# Antibody Fv variants against Bacillus subtilis RlbA

The only tryptophan of RlbA, a probable ribosome maturation protein from Bacillus subtilis, lies on a helix at the site examined here, among hydrophobic and acidic residues. All structures and effects on binding were computed, not measured, and may be mistaken.

Target sequence: MANPISIDTEMITLGQFLKLADVIQSGGMAKWFLSEHEVLVNDEPDNRRGRKLYVGDVVEIEGFGSFQVVN

Starting Fv: VH: QVQLVQSGAEVKKPGSSVKVSCKASGYINPFATYSWVRQAPGQGLEYLGIIAPAFELTNYNEKFKGRVTITADKSTSTAYMELSSLRSEDTAVYYCARSLGKTRVPTKGTNVWGQGTMVTVSS VL: DVVMTQSPLSLPVTLGQPASISCRSSQSLKDSEGSTSLYWFQQRPGQSPRRLIYKLSNRDSGVPDRFSGSGSGTDFTLKISRVEAEDVGVYYCMQTSRGSITFGQGTKLEIK

Predicted structure:
Amino acid sequence: MANPISIDTEMITLGQFLKLADVIQSGGMAKWFLSEHEVLVNDEPDNRRGRKLYVGDVVEIEGFGSFQVVN
Amino acid sequence: QVQLVQSGAEVKKPGSSVKVSCKASGYINPFATYSWVRQAPGQGLEYLGIIAPAFELTNYNEKFKGRVTITADKSTSTAYMELSSLRSEDTAVYYCARSLGKTRVPTKGTNVWGQGTMVTVSS
Amino acid sequence: DVVMTQSPLSLPVTLGQPASISCRSSQSLKDSEGSTSLYWFQQRPGQSPRRLIYKLSNRDSGVPDRFSGSGSGTDFTLKISRVEAEDVGVYYCMQTSRGSITFGQGTKLEIK
Repeated sequence: MANPISIDTEMITLGQFLKLADVIQSGGMAKWFLSEHEVLVNDEPDNRRGRKLYVGDVVEIEGFGSFQVVN
Repeated sequence: QVQLVQSGAEVKKPGSSVKVSCKASGYINPFATYSWVRQAPGQGLEYLGIIAPAFELTNYNEKFKGRVTITADKSTSTAYMELSSLRSEDTAVYYCARSLGKTRVPTKGTNVWGQGTMVTVSS
Repeated sequence: DVVMTQSPLSLPVTLGQPASISCRSSQSLKDSEGSTSLYWFQQRPGQSPRRLIYKLSNRDSGVPDRFSGSGSGTDFTLKISRVEAEDVGVYYCMQTSRGSITFGQGTKLEIK
């Protein structure tokens, strides 16, 4: 089951989402995390820090689970 | 070459805890991940969990959530697995495995396994 | 959880002949850019496991080219084109899709 992560805005970037979901401890680590881990957005590879995410989108980090953007 | 050396065999009583260590030697990539897998005598492999120490990120097999804790000490390049509330069915060889970066780009030492640690739980 | 089912569980093979090990998943594994989070491991008698194949069909460093992985959806295969004595052991498939990591039950390869 995907871990639900609530956002208060219409959109959040993948880098911001990783910090919000406590996957990384600071926004500055997003570049390093995305360079070292395979990420899927809605079942398609997407490791771009600036990828826009909306309610319903699912982020999967291979080996570490799935996270869903919710309101 | 990177080698993983695990702590020695342990004999435990039901209800107790065990903590197995896994020390990496050789060149250490700070972004490596460590997985824990066990194998009961004559049985197959069973996944316990994984840690990415650089990001303090863990994921556990749901079967063991609440009983397993995986940690790492970056200063000593050592990963740990602690299993609590031991039962006789926890008797197994416990392996650690280390992977570097994304698993799609293999190099020498990309996936390395420790020698295993026998944990015997006897009543 | 995704259940991984291997067949056969025991595979006697004549030295020099091909071998084929099947692995089936209870759910379709995700396939991103032609890549599937399916792995094969070998465990020789008395040894720790060793990764052979990562992401469906990619051989790990130092793995002989007689080993190959293939498949899609729910059906996956490890092939050994010509079995050598050193190939004796147990082979496991593993998946890392859908937020979990699960192994198949293993296939014991032996020389008859």

Numbering is sequential along each chain rather than by an antibody scheme. Each candidate was built on and compared with the current lead, initially the starting Fv.

## Heavy-chain L57I + light-chain T96S

Heavy-chain L57I + light-chain T96S ranked slightly worse and was dropped. These conservative edits moved a branch point in CDR-H2 and removed a methyl group in CDR-L3. Neither this candidate nor the start was placed reliably on the target, so contacts could not explain the difference.

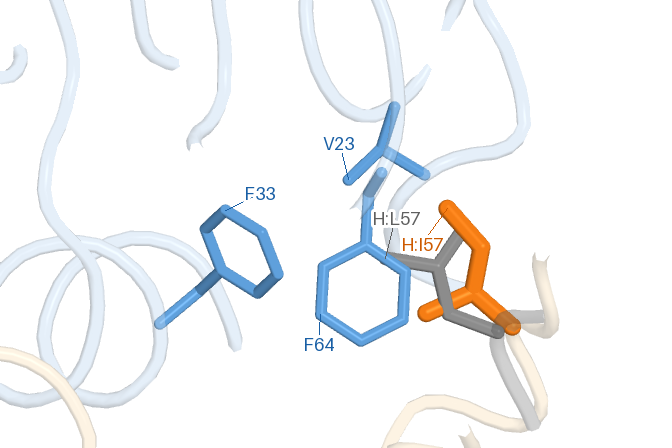
Heavy-chain L57I is shown with target Val23, Phe33 and Phe64, with the old side chain gray, the new one orange and target residues blue. These views use one predicted model apiece and draw its polar contacts as dashes; the description keeps to bonds found in a majority of the models.

## Heavy-chain F31D + light-chain K30E

Heavy-chain F31D + light-chain K30E came out slightly ahead in the prediction and became the current lead. A defined complex emerged, in which CDR-H1 Asp31 hydrogen-bonded to target Trp32, although it lay against the similarly charged Glu36. CDR-L1 Glu30 only grazed target Asp43. The contributions of the edits could not be separated.

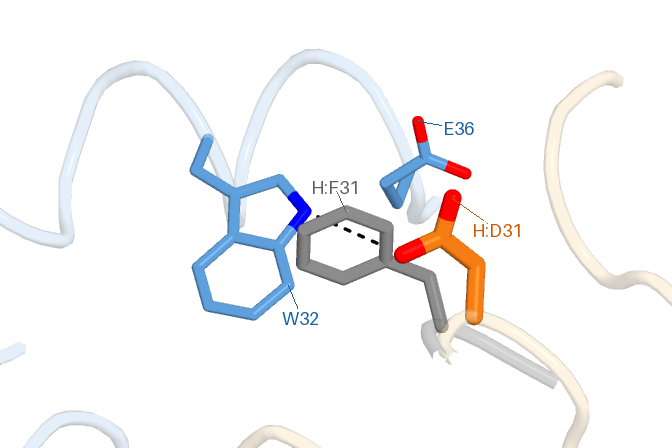
Heavy-chain F31D is shown with target Trp32 and Glu36.

## Heavy-chain R104H + light-chain E30K

Heavy-chain R104H + light-chain E30K was predicted to be damaging and was discarded. CDR-H3 Arg104 had formed a salt bridge with target Glu38, and the candidate had no dependable placement. The shorter, mostly neutral histidine probably could not replace arginine, though the light-chain reversion may also have mattered.

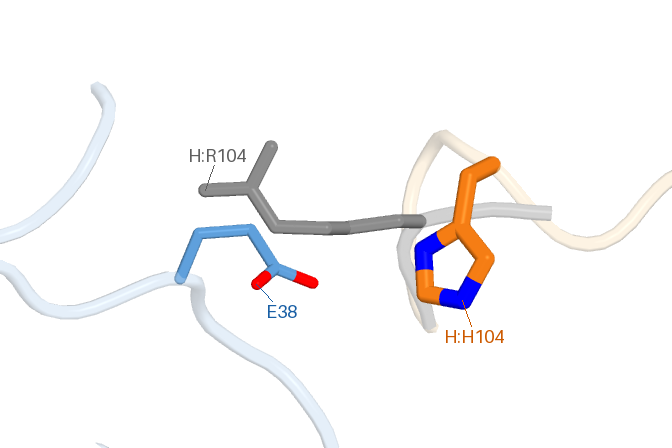
Heavy-chain R104H is shown with target Glu38, the old binder laid onto the new pose.

## Heavy-chain D31F + light-chain R98Y

Heavy-chain D31F + light-chain R98Y ranked worse, leaving the current lead unchanged. The edits removed the side chains that had hydrogen-bonded to target Trp32 and, from CDR-L3, paired with target Asp43. The binding mode became uncertain, and either loss could have been responsible.

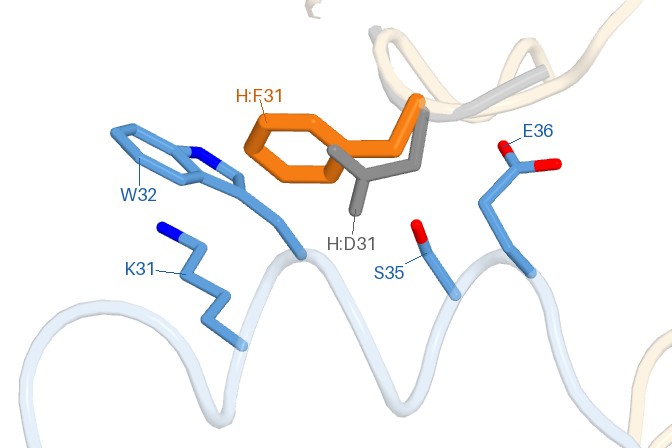
Heavy-chain D31F is shown with target Lys31, Trp32, Ser35 and Glu36, the old binder superimposed on the new pose.

## Heavy-chain A54F

Heavy-chain A54F was predicted to be neutral and was not adopted. Both alanine and phenylalanine at this CDR-H2 position rested against target Trp32. Heavy-chain Lys102 gained hydrogen bonds to target Glu36 and His37, while heavy-chain Asp31 lost its bond to Trp32, suggesting that gains and losses offset each other.

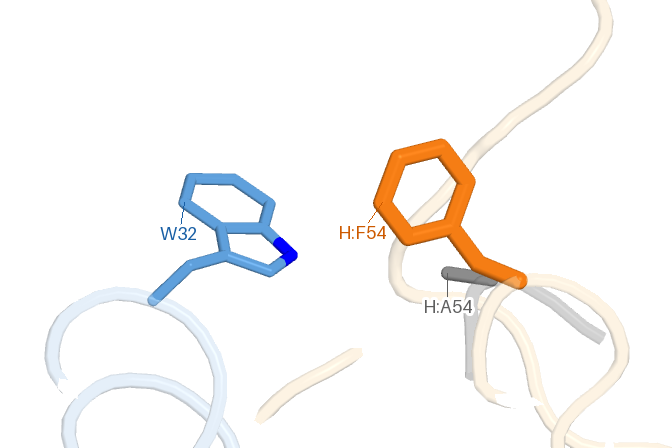
Heavy-chain A54F is shown with target Trp32.

## Heavy-chain T33F

Heavy-chain T33F came out behind in the prediction and was set aside. CDR-H1 Thr33 had packed against target Phe64, but phenylalanine gave no reliable complex. The ring was probably too bulky for the available space.

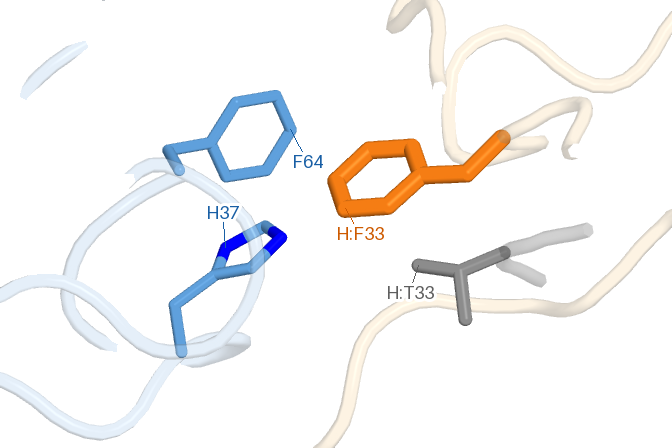
Heavy-chain T33F is shown with target His37 and Phe64.

## Heavy-chain G101K + light-chain T96N

Heavy-chain G101K + light-chain T96N was predicted to be deleterious and was rejected. CDR-H3 Gly101 had only brushed target Glu36, whereas CDR-L3 Thr96 had packed against and hydrogen-bonded to target Glu62. The candidate could not be positioned with confidence. Loss of the threonine hydroxyl or crowding by lysine could account for this.

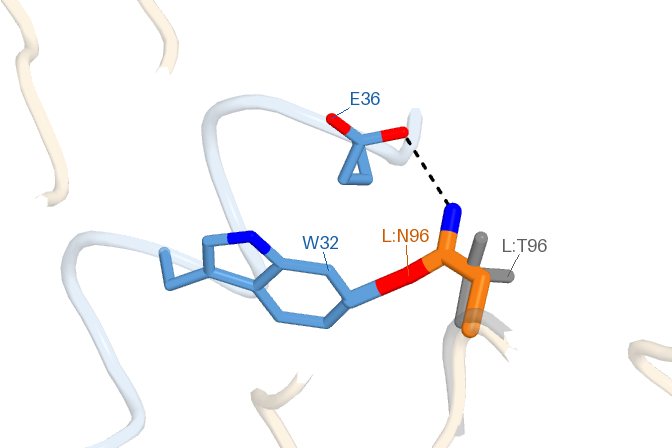
Light-chain T96N is shown with target Trp32 and Glu36, the old binder laid onto the new pose.

## Light-chain R98H

Light-chain R98H ranked worse and was not kept. Arg98 had made a salt bridge with target Asp43 and a backbone hydrogen bond to target Glu60. Histidine left the complex poorly defined, suggesting that the reach and charge of arginine helped orient the current lead on this acidic patch.

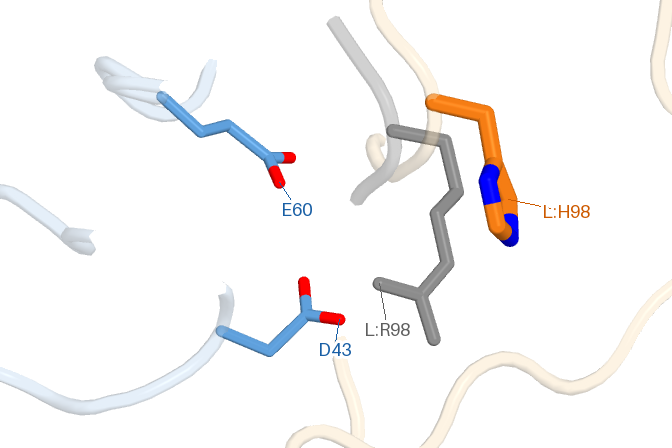
Light-chain R98H is shown with target Asp43 and Glu60.

## Heavy-chain T33D

Heavy-chain T33D was predicted to be highly advantageous and became the current lead. Asp33 kept the packing against target Phe64 and added a hydrogen bond to target His37. Elsewhere, light-chain Gly99 gained a backbone bond with target Gly65, while heavy-chain Arg104 lost its salt bridge. Given the phenylalanine result, this position appeared to suit a compact hydrogen-bond acceptor.

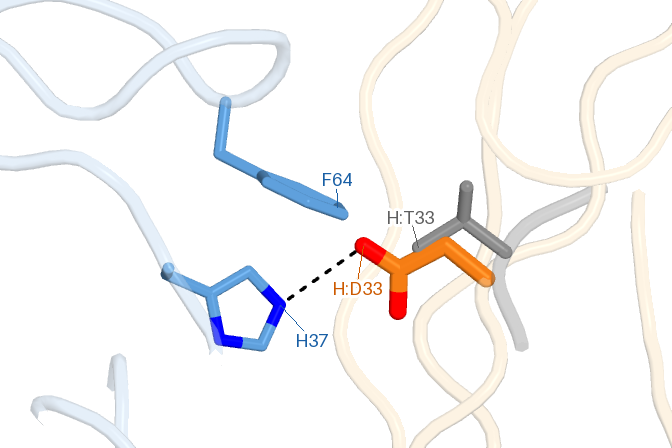
Heavy-chain T33D is shown with target His37 and Phe64.

## Light-chain D31L + S32Y

Light-chain D31L + S32Y fell behind in the prediction and was dropped. In CDR-L1, Leu31 kept contact with target Leu40 but exchanged Pro45 for Asp43. Tyr32 still lay against target Asp43, without the hydrogen bonds serine had made. Hydrophobic bulk seemed a poor substitute for polar pairing with this loop.

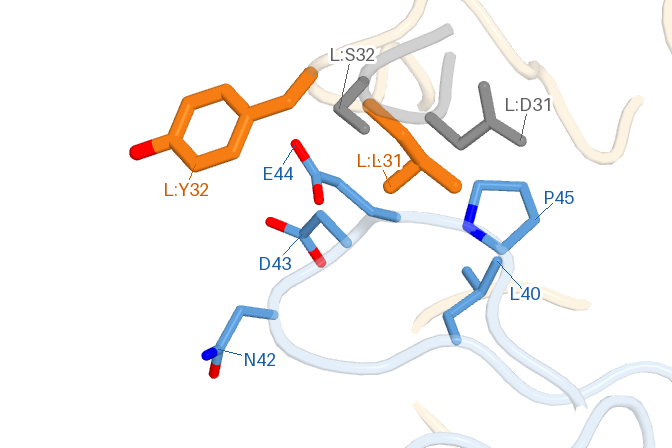
Light-chain D31L + S32Y is shown with target Leu40, Asp43 and Pro45.

## Heavy-chain F55Y + K102L

Heavy-chain F55Y + K102L ranked far worse and was discarded. CDR-H2 Phe55 had nestled against target Met29, Trp32, Phe33 and His37. Tyrosine lost the Trp32 and His37 contacts, reached target Ile24 and hydrogen-bonded to the Phe33 backbone. CDR-H3 Leu102 packed against target Glu62 but removed a positive charge near acidic residues. Either the shifted ring or the lost charge may have been costly.

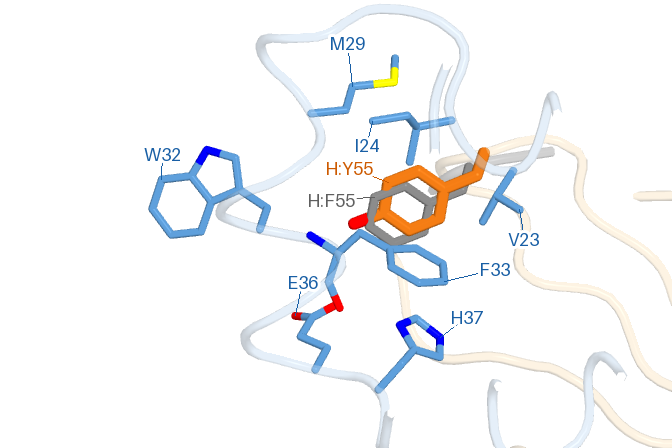
Heavy-chain F55Y is shown with target Ile24, Met29, Trp32, Phe33 and His37.

## Light-chain R98H + G99S

Light-chain R98H + G99S was predicted to be strongly deleterious and was rejected. His98 kept a backbone bond to target Glu60 but lost that to Ser66. Ser99 replaced glycine's backbone pairing with new hydrogen bonds to target Glu60, Gly65 and Ser66. Meanwhile heavy-chain Asp33 lost its bond to target His37, so the local gains may have come at the expense of fit elsewhere.

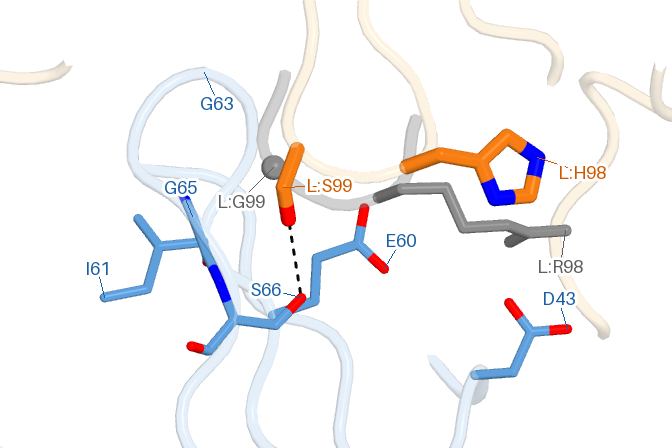
Light-chain R98H + G99S is shown with target Asp43, Glu60, Gly65 and Ser66.

## Heavy-chain N29F + P30I

Heavy-chain N29F + P30I was predicted to be beneficial and became the current lead. CDR-H1 position 29 made no persistent contact before or after, and Ile30 only skimmed target Trp32. Heavy-chain Asp31 lost its contacts with Trp32. The contacts did not explain the gain, although replacing proline may have let the loop settle differently.

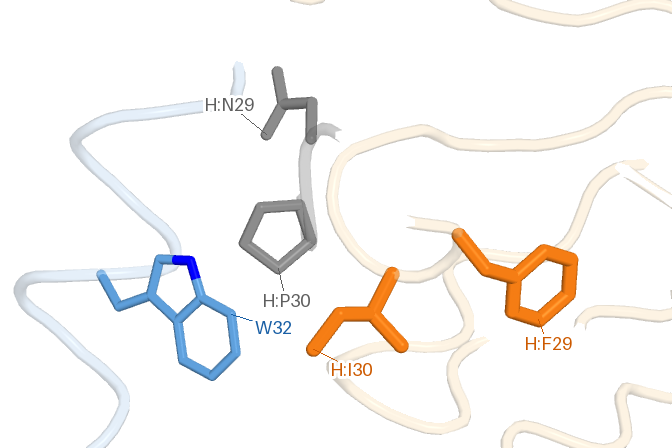
Heavy-chain N29F + P30I is shown with target Trp32.

## Heavy-chain R104F + light-chain D31N

Heavy-chain R104F + light-chain D31N ranked worse and was not retained. Arg104 had lightly contacted target Leu34 through Glu38, whereas phenylalanine found no lasting partner. Light-chain Asn31 kept contact with target Asp43 but lost Leu40 and Pro45. The salt bridge between heavy-chain Lys108 and target Glu36 also disappeared. Any of these losses could have contributed.

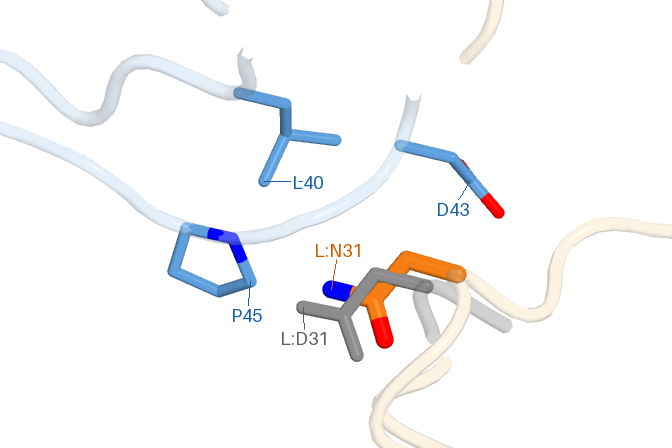
Light-chain D31N is shown with target Leu40, Asp43 and Pro45.

## Light-chain S32H

Light-chain S32H was predicted to be tolerated but offered no gain, so serine stayed. Histidine preserved the backbone pairing with target Asp43 and added contacts with Asn42 and Glu44, while light-chain Gly99 lost its bond to target Gly65. A larger residue thus appeared acceptable when the Asp43 pairing survived.

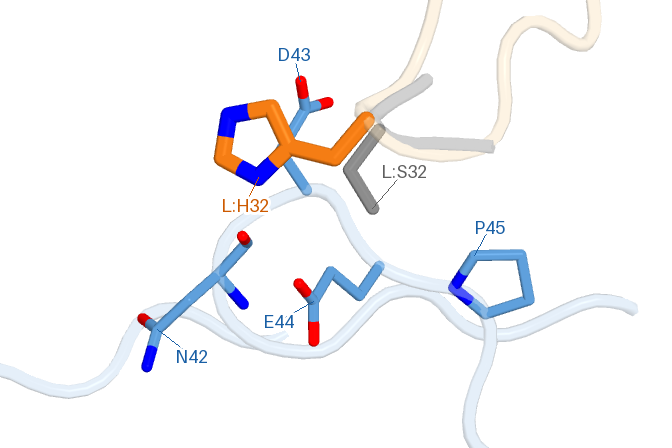
Light-chain S32H is shown with target Asn42, Asp43, Glu44 and Pro45.

## Light-chain E30Q + S97A

Light-chain E30Q + S97A ranked about level with the current lead and was not carried forward. Both positions remained peripheral, grazing target Asp43 and Glu60, respectively. A new salt bridge between heavy-chain Lys102 and target Glu38 brought no evident benefit.

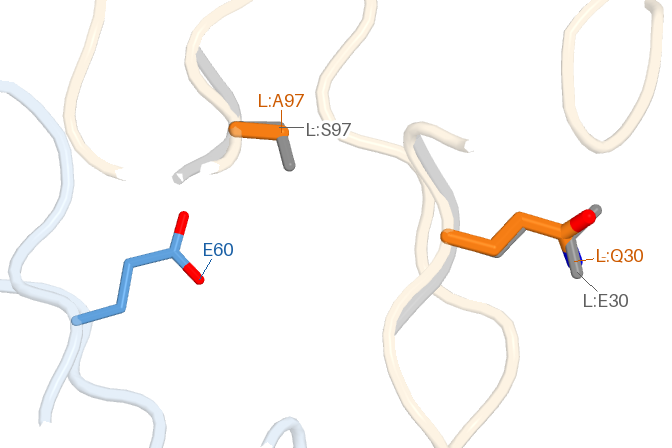
Light-chain E30Q + S97A is shown with target Glu60.

## Heavy-chain G101L + light-chain S97A

Heavy-chain G101L + light-chain S97A came out slightly ahead in the prediction and became the current lead. CDR-H3 Leu101 packed against target Glu62, where glycine had made no stable contact, while CDR-L3 Ala97 stayed at the margin of target Glu60. The added packing was a plausible cause, although G101L was not tested alone.

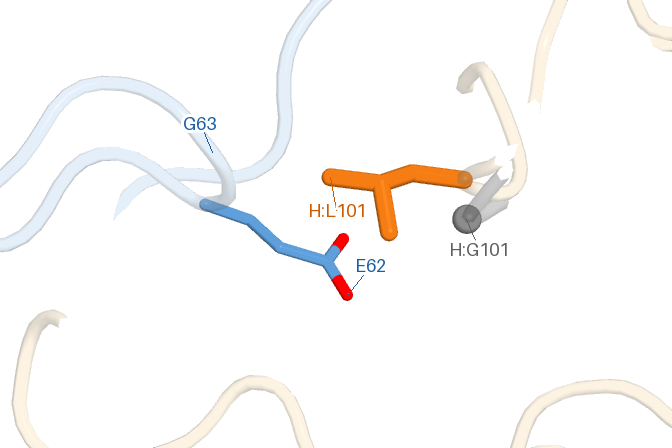
Heavy-chain G101L is shown with target Glu62 and Gly63.

## Heavy-chain F55V + light-chain D31R

Heavy-chain F55V + light-chain D31R was predicted to be damaging and was dropped. Heavy-chain Val55 retained much of the hydrophobic contact but lost target His37. Light-chain Arg31 formed salt bridges with target Asp43 and Glu60, yet lost Pro45, and light-chain Ser32 lost its backbone pairing with Asp43. The new charge pairs apparently did not compensate.

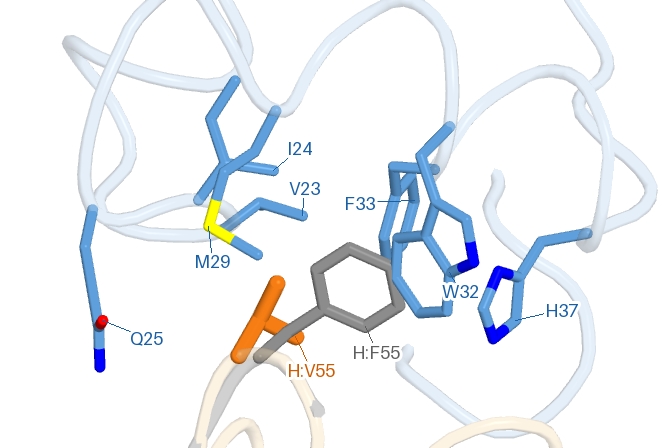
Heavy-chain F55V is shown with target Ile24, Met29, Trp32, Phe33 and His37.

## The resulting design

The best design combined heavy-chain N29F + P30I + F31D + T33D + G101L with light-chain K30E + S97A. It ranked far better than the start and had a confidently predicted interface.

Final Fv: VH: QVQLVQSGAEVKKPGSSVKVSCKASGYIFIDADYSWVRQAPGQGLEYLGIIAPAFELTNYNEKFKGRVTITADKSTSTAYMELSSLRSEDTAVYYCARSLLKTRVPTKGTNVWGQGTMVTVSS VL: DVVMTQSPLSLPVTLGQPASISCRSSQSLEDSEGSTSLYWFQQRPGQSPRRLIYKLSNRDSGVPDRFSGSGSGTDFTLKISRVEAEDVGVYYCMQTARGSITFGQGTKLEIK

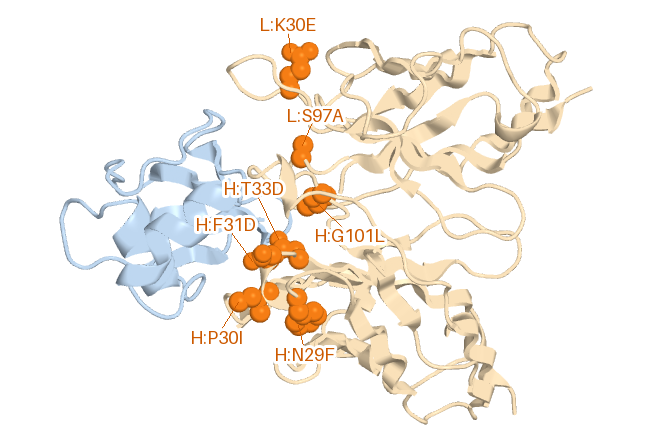
The whole final complex is shown with the target pale blue, the binder pale orange and side chains that differ from the start as orange spheres.

## What the predictions favored

At the target's aromatic patch, the clearest preference was for aspartate at heavy-chain position 33, hydrogen-bonded to target His37 and packed against Phe64. Hydrophobic heavy-chain residues surrounded this patch: Ile50, Ala52 and Leu57 on target Phe64, Ile30 and Ala54 on target Trp32, and Phe55 across the helix.

The acidic surface favored hydrogen-bond donors and well-placed basic side chains. Heavy-chain Arg104 lay along the helix end, and heavy-chain Lys108 paired with target Glu36. Light-chain Tyr39, Lys55 and Thr96 made polar contacts with target Glu62, against which heavy-chain Leu101 packed. In the light chain, the predictions also favored keeping Asp31 and Arg98, with serine or histidine at position 32 to pair with the backbone of target Asp43.

The predictions argued against phenylalanine at heavy-chain position 33 and histidine at light-chain position 98. Replacements of heavy-chain Phe55 or Arg104, or of light-chain Asp31 or Thr96, also ranked worse, though all were tested alongside another edit. Extra hydrogen bonds or salt bridges did not reliably help when established contacts were lost.